The binder covers a surface of a DUF718 domain-containing protein from Pseudomonadota where helix, strand and an extended loop meet, mixing nonpolar side chains with charged ones. The starting design is a 79-residue helical minibinder. All structures and binding effects described here are computed predictions, not measurements.

Target sequence: MSKYISTVRFLVKDGAGDEFVARHEANFHVAEVAQSFIVKTGERTFAFVAIFDSEQRLIDARPKMIASLDSVRDLLEEISPELGVTDPASGPIVFER

Starting binder sequence: SSLDQLFDDALLAPSDGGGKVISALKEYLDNAKNITPEERERFEREFERLKEEFKRARGDEARRRALRKLNRLYREIKR

Structure prediction before any mutation:
């Protein structure tokens, strides 16, 4: 069984980066996640990354991860008309060193 | 919430939200007043093709690809 990854990219409102991270820390409680990160990729751009031991773990975690995301939605801006407010991607890990 | 919000939600959880947003888009197209009969026929064919692509999709990324195409169609209808 492949390990699985879930990622979501965000554009955070000007000046809201510290609050975004603080709210995530306070509200993200998902036992199914093997490891997770908030990554700052620019002044207002962030990525959430979660690693799971299997796809089933991600499926089981999905409602809690969405609930955690809801706690920060008011801090987010639309990334682009094409992408909307969040830009998710997920899949099996096919290479790990 | 708006159709934009339904697409955002469905992209996060395609298996849970995909059917809901597809139904909402069908209703939006049925009620669209800014399109010609020829455009309506074209949009309806494209909608049915993409709905079928979503239904046949295996896994969330394939579902997301179909949903992103449906979102693009929505934006064409919306102008």
């Amino acid at each position: 069984m492949s390990k699985y990854i879930s990622t979501v990219r965000f554009l955070v409102k000007d000046g809201a980066g510290d609050e975004f991270v603080a709210r995530h820390e306070a509200n993200f409680h998902v036992a199914e996640v093997a490891q997770s990160f908030i990554v700052k990729t620019g002044e207002r751009t962030f990525a959430f990354v979660a690693i799971f031991d299997s796809e089933q773990r991600l499926i089981d975690a999905r409602p809690k991860m969405i609930a955690s995301l809801d706690s920060v939605r008011d801090l987010l801006e639309e990334i682009s008309p094409e992408l909307g407010v969040t830009d998710p991607a997920s899949g099996p890990i096919v290479f790990e060193r | 919430s708006s159709l934009d919000q339904l697409f955002d939600d469905a992209l996060l959880a395609p298996s849970d939200g995909g059917g809901k947003v597809i139904s909402a888009l069908k209703e939006y197209l049925d009620n669209a007043k800014n399109i010609t009969p020829e455009e309506r026929e074209r949009f309806e064919r494209e909608f049915e093709r993409l709905k079928e692509e979503f239904k046949r999709a295996r896994g969330d990324e394939a579902r997301r690809r179909a949903l992103r195409k449906l979102n693009r169609l929505y934006r064409e209808i919306k102008r």

Residues belong to the binder unless marked as the target's, and the starting design serves as the first lead.

The complex bearing A13Q+R75L is predicted to be looser than that of the starting design. The mutations add a polar group to a loop and remove a charge from helix 4. Neither design docks reliably, so contacts cannot explain the decline.

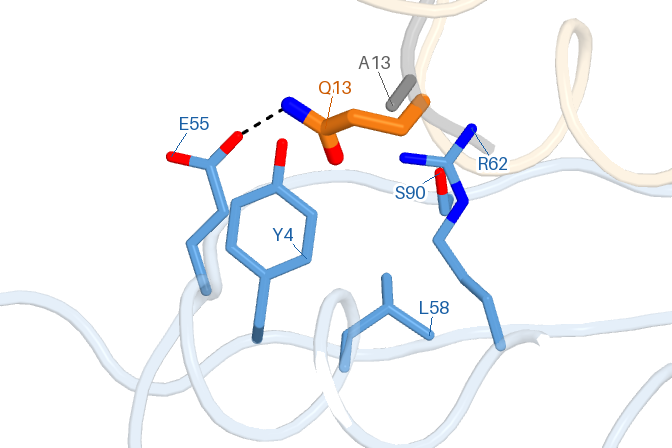
A13Q near target Y4, E55, L58, R62 and S90, with the old binder laid onto the new pose (old side chain gray, new orange, target residues blue). Here and below, any dashes link polar atoms that lie close in one sampled model; the discussion ignores those that don't recur across predictions.

Modelling places L11Q+I22M above the starting design, making it the current lead. The binder now adopts a defined position, with Q11 in helix 1 against target P88, while M22 in helix 2 makes no consistent contact. Q11 is the more direct candidate, but neither mutation is tested alone.

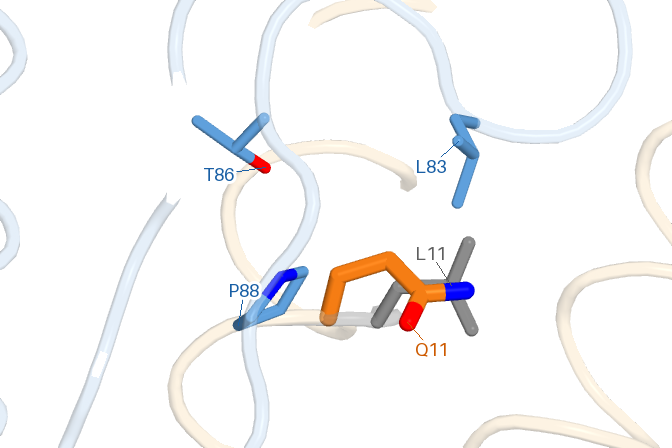
L11Q beside target L83, T86 and P88.

With D9Y, predicted binding gets worse. D9 in helix 1 rests against target I66 and forms a salt bridge with target R73, despite lying near the like charge of target D70. Tyrosine gives up that bridge, which may matter in this background, and the mutant has no dependable placement.

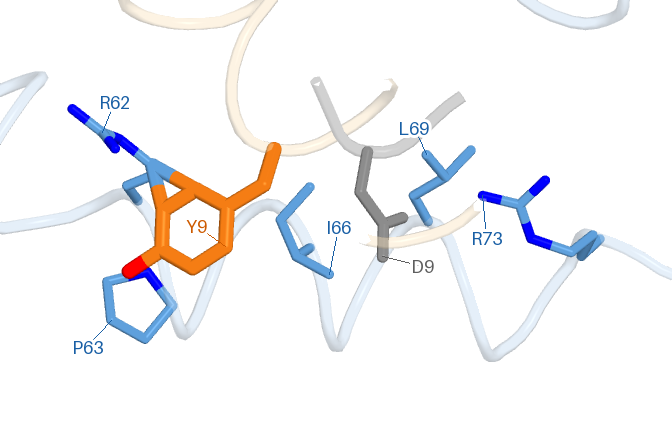
D9Y among target R62, P63, I66, L69 and R73.

For R64E+R68M, the direction of predicted binding is sharply downward. In helix 4, R64 touches target P88 and hydrogen-bonds to target S90, while R68 lies against target E82 and L83. Glutamate could relieve the repulsion between R64 and target R62, yet the mutant finds no clear position, suggesting that one or both arginines provide important support.

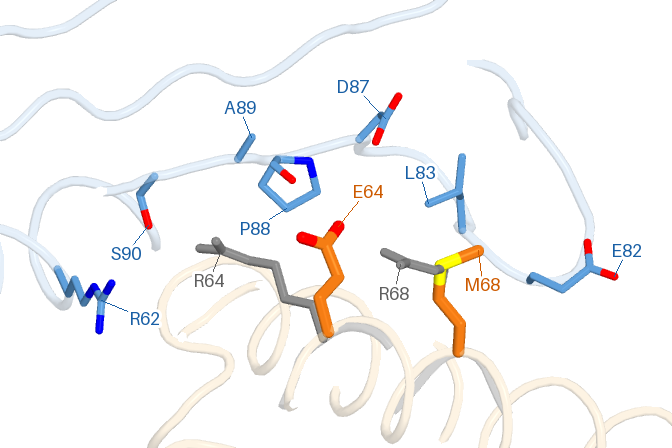
R64E+R68M laid onto the earlier design's pose, near target R62, E82, L83, D87, P88 and S90.

The D60Y+E61W complex is expected to be far looser than that of the current lead. In helix 4, D60 forms a salt bridge with target R62, and E61 only grazes target P88. Two bulky aromatics leave the binding mode unresolved, plausibly through loss of the charge pair or crowding.

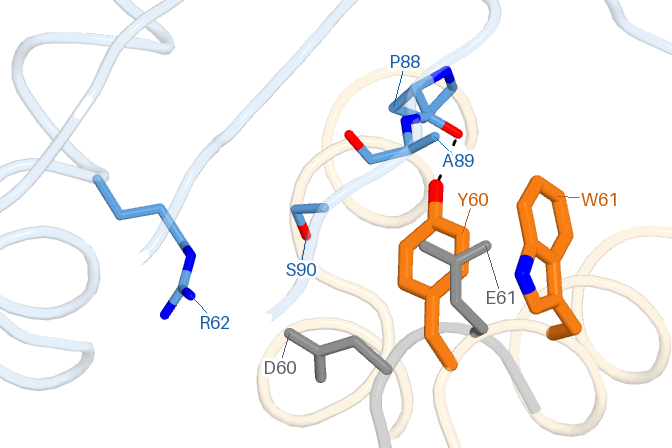
D60Y+E61W beside target R62, P88, A89 and S90.

Prediction puts D8G below the current lead. D8 in helix 1 forms a salt bridge with target R73 and meets target V85 through packing and a hydrogen bond to its backbone. Glycine has no side chain to do this and may also loosen the helix; the mutant does not dock convincingly.

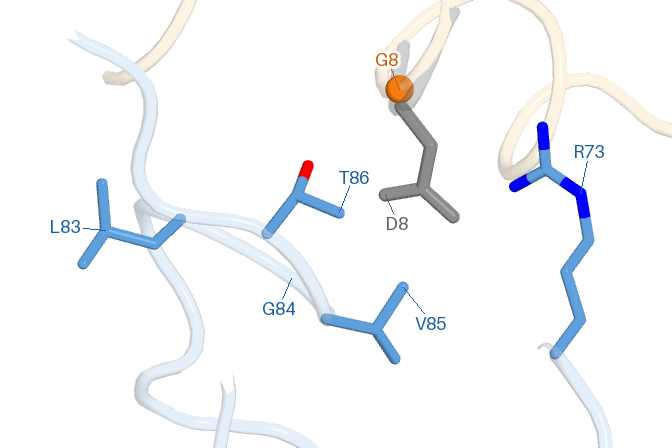
D8G near target R73, L83, G84, V85 and T86.

With I35L+F54Y, predicted binding improves, and this mutant becomes the current lead. Neither position 35, in a loop, nor position 54, in helix 3, touches the target consistently before or after. Contacts do not explain the gain, although an effect on the binder's own fold is possible.

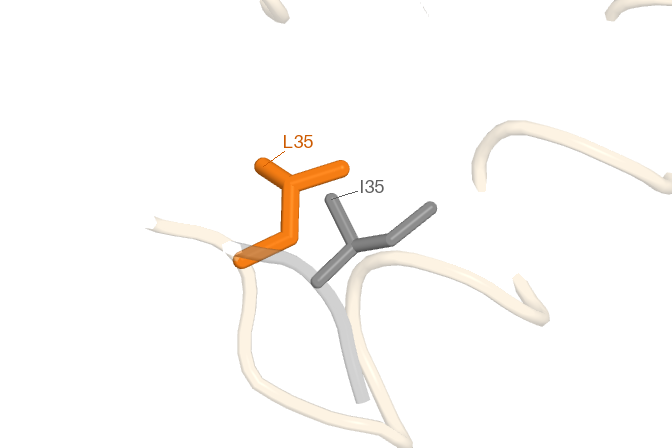
I35L, with no target residue close enough to be drawn.

For N71R, predicted binding moves upward, and the mutation is kept. N71 in helix 4 hydrogen-bonds to the backbone of target P81 and E82, whereas R71 lies against target E82 and bonds to the backbone of target L83. A long, positive side chain may suit this acidic loop well enough to offset two lost packing contacts, D8 with target V85 and R72 with target E82.

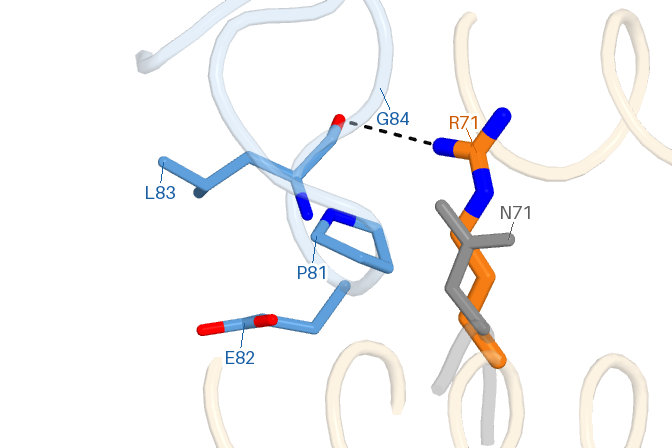
N71R beside target P81, E82, L83 and G84.

The complex bearing D9Y, now in the background of I35L+F54Y+N71R, is predicted to be tighter than that of the current lead, and the mutation is carried forward. Y9 keeps contact with target I66, gives up the bridge to target R73, and replaces the repulsion from target D70 with packing and a hydrogen bond. Since the same mutation fared worse earlier, the intervening changes may make the bridge dispensable.

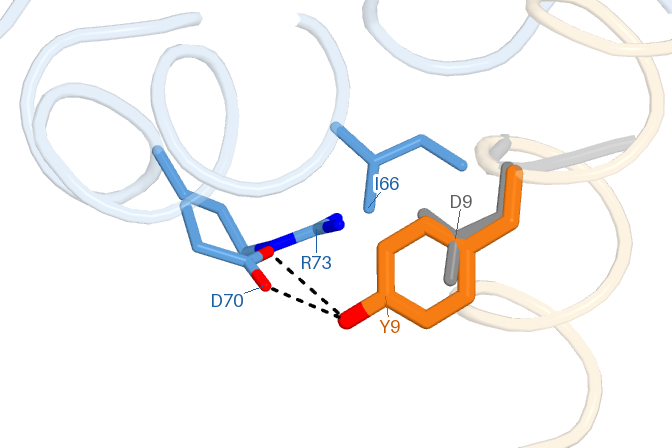
D9Y with target I66, D70 and R73.

Modelling ranks R68N far below the current lead. R68 now lies along target E82 and L83, forms a salt bridge with target D87 and hydrogen-bonds to the backbone of target P88. Short, neutral asparagine probably cannot span these partners, and the mutant has no reliable placement. This single mutation isolates the importance of R68.

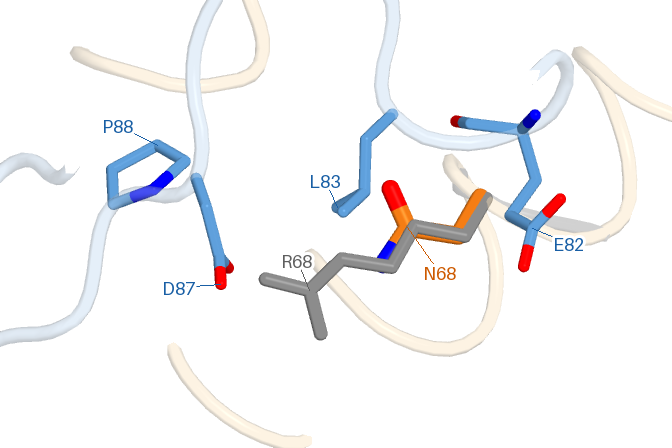
R68N laid onto the earlier design's pose, near target E82, L83, D87 and P88.

With D60R, predicted binding gets much worse. The salt bridge from D60 to target R62 is removed, and no clear binding mode remains. Repulsion between the two arginines is a likely cause.

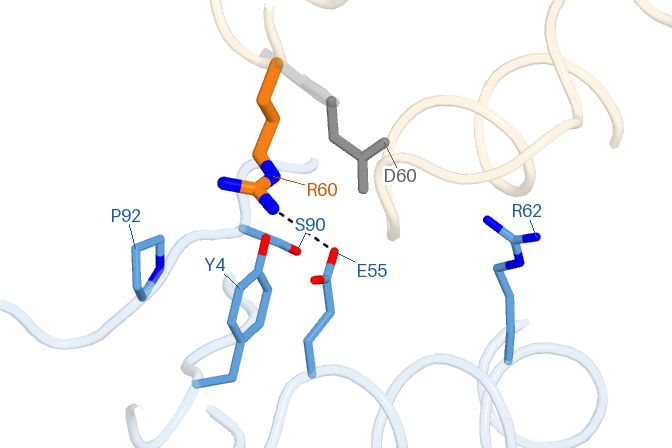
D60R near target Y4, E55, R62, S90 and P92.

For D8M+P14Y, the predicted direction is steeply downward. M8 trades the salt bridge with target R73 for packing against target R73 and T86. In helix 2, P14 only brushes target R62, while Y14 rests on target P63 and I66. Elsewhere, A13 gains a backbone hydrogen bond to target R62, and R71 gains a bridge to target E78 and a bond to the backbone of target P81. However, Q11, A13 and E61 lose their packing against target P88, R62 and A89, respectively. The gains apparently fail to cover the losses, though neither mutation can be singled out.

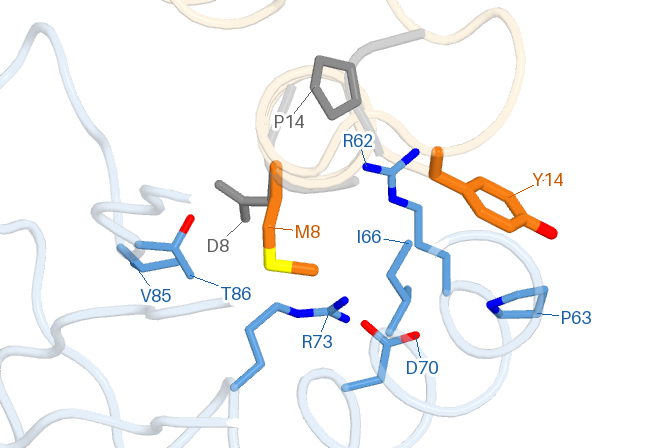
D8M+P14Y among target R62, P63, I66, R73 and T86.

The L12V+R72H complex is expected to be much looser than that of the current lead. L12 in helix 1 nestles among target V8, I66, L69 and P88 and makes a backbone hydrogen bond to target R62, while R72 in helix 4 forms a salt bridge with target E82. The mutant has no well-defined position. Valine may underfill the nonpolar patch, and mostly neutral histidine may forfeit the bridge, but the effects cannot be separated.

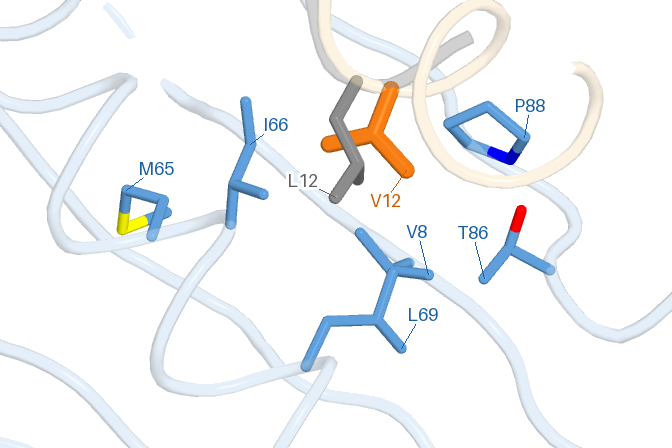
L12V with target V8, M65, I66, L69, T86 and P88.

Prediction places L12F far below the current lead. F12 leaves target V8, L69 and P88, lying instead against target R62, M65 and I66 with a backbone hydrogen bond to target S90. The binder shifts: Q5 gains contacts with target I66 and D70, and D8 with target L69, but Y9 loses its hold on target D70 and A13 its packing against target R62. The ring appears too bulky for the space leucine occupies.

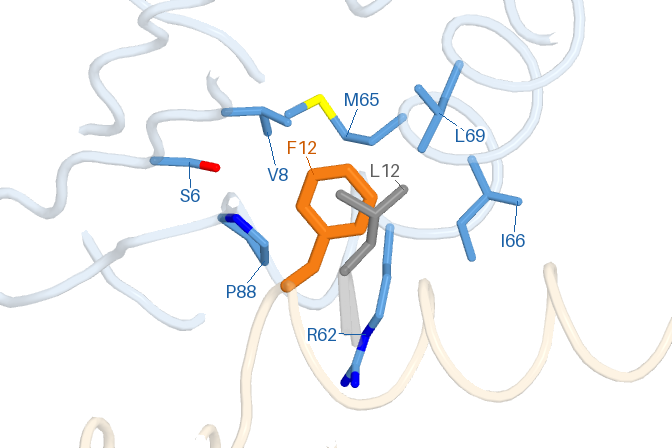
L12F among target V8, R62, M65, I66, L69 and P88.

With D60E+R72N, predicted binding becomes much weaker. E60 retains the bridge to target R62 and adds a hydrogen bond to target S90, and Q11 gains one to the backbone of target L83. N72 still touches target E82 but cannot pair with its charge. That lost bridge is a plausible cause, although a cost from the longer E60 cannot be excluded.

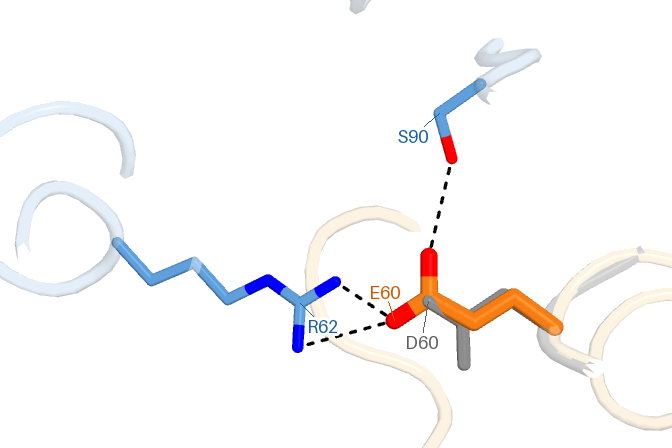
D60E beside target R62 and S90.

For Q11K, predicted binding moves downward. K11 preserves the contact with target P88 and adds hydrogen bonds to the backbone of target L83 and T86, while R68 loses its packing against target E82. That loss, or the cost of partly burying a charge, may outweigh the new bonds.

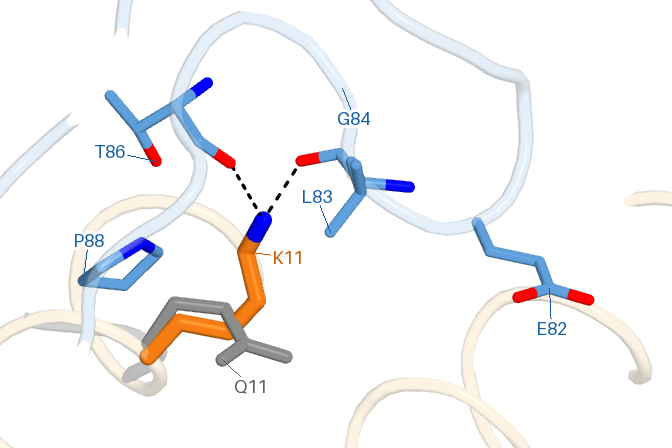
Q11K near target E82, L83, G84, T86 and P88.

The best design overall carries D9Y+L11Q+I22M+I35L+F54Y+N71R. It is predicted to bind far better than the starting design, with a confidently modelled interface built mainly from helices 1 and 4.

Final binder sequence: SSLDQLFDYAQLAPSDGGGKVMSALKEYLDNAKNLTPEERERFEREFERLKEEYKRARGDEARRRALRKLRRLYREIKR

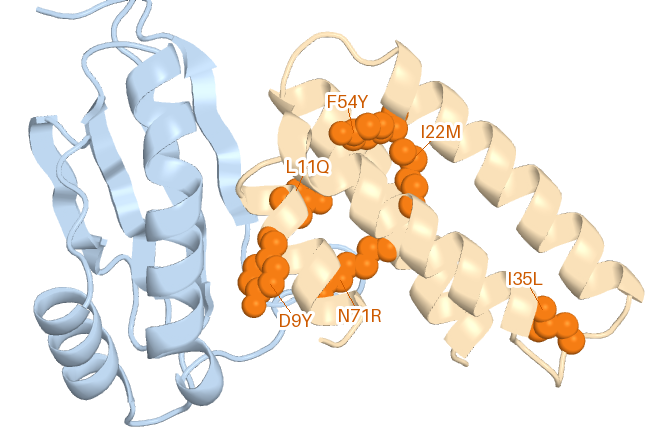
The whole final complex, with the target pale blue, the binder pale orange and side chains that differ from the start as orange spheres.

On helix 1, the predictions favor a medium-sized aliphatic residue, L12, in the patch formed by target V8, I66, L69 and P88. Around it they favor an acid at position 8 for target R73 and neutral Q11 against target P88. Tyrosine at position 9 suits target I66 and D70, but only in the background that includes I35L+F54Y+N71R.

On helix 4, they favor D60 opposite target R62 and long, positive side chains along the target's acidic loop and adjoining strand: R68 for target D87, R71 for target E82 and L83, and probably R72 for target E82. R64 reaches target S90 and R75 pairs with target E78, though neither is tested alone. The changes to avoid are a positive charge at position 60, lysine at 11, phenylalanine at 12, a short neutral residue at 68 and loss of the acid at 8. Added contacts are no assurance of better predicted binding when they displace those that already seat the two helices.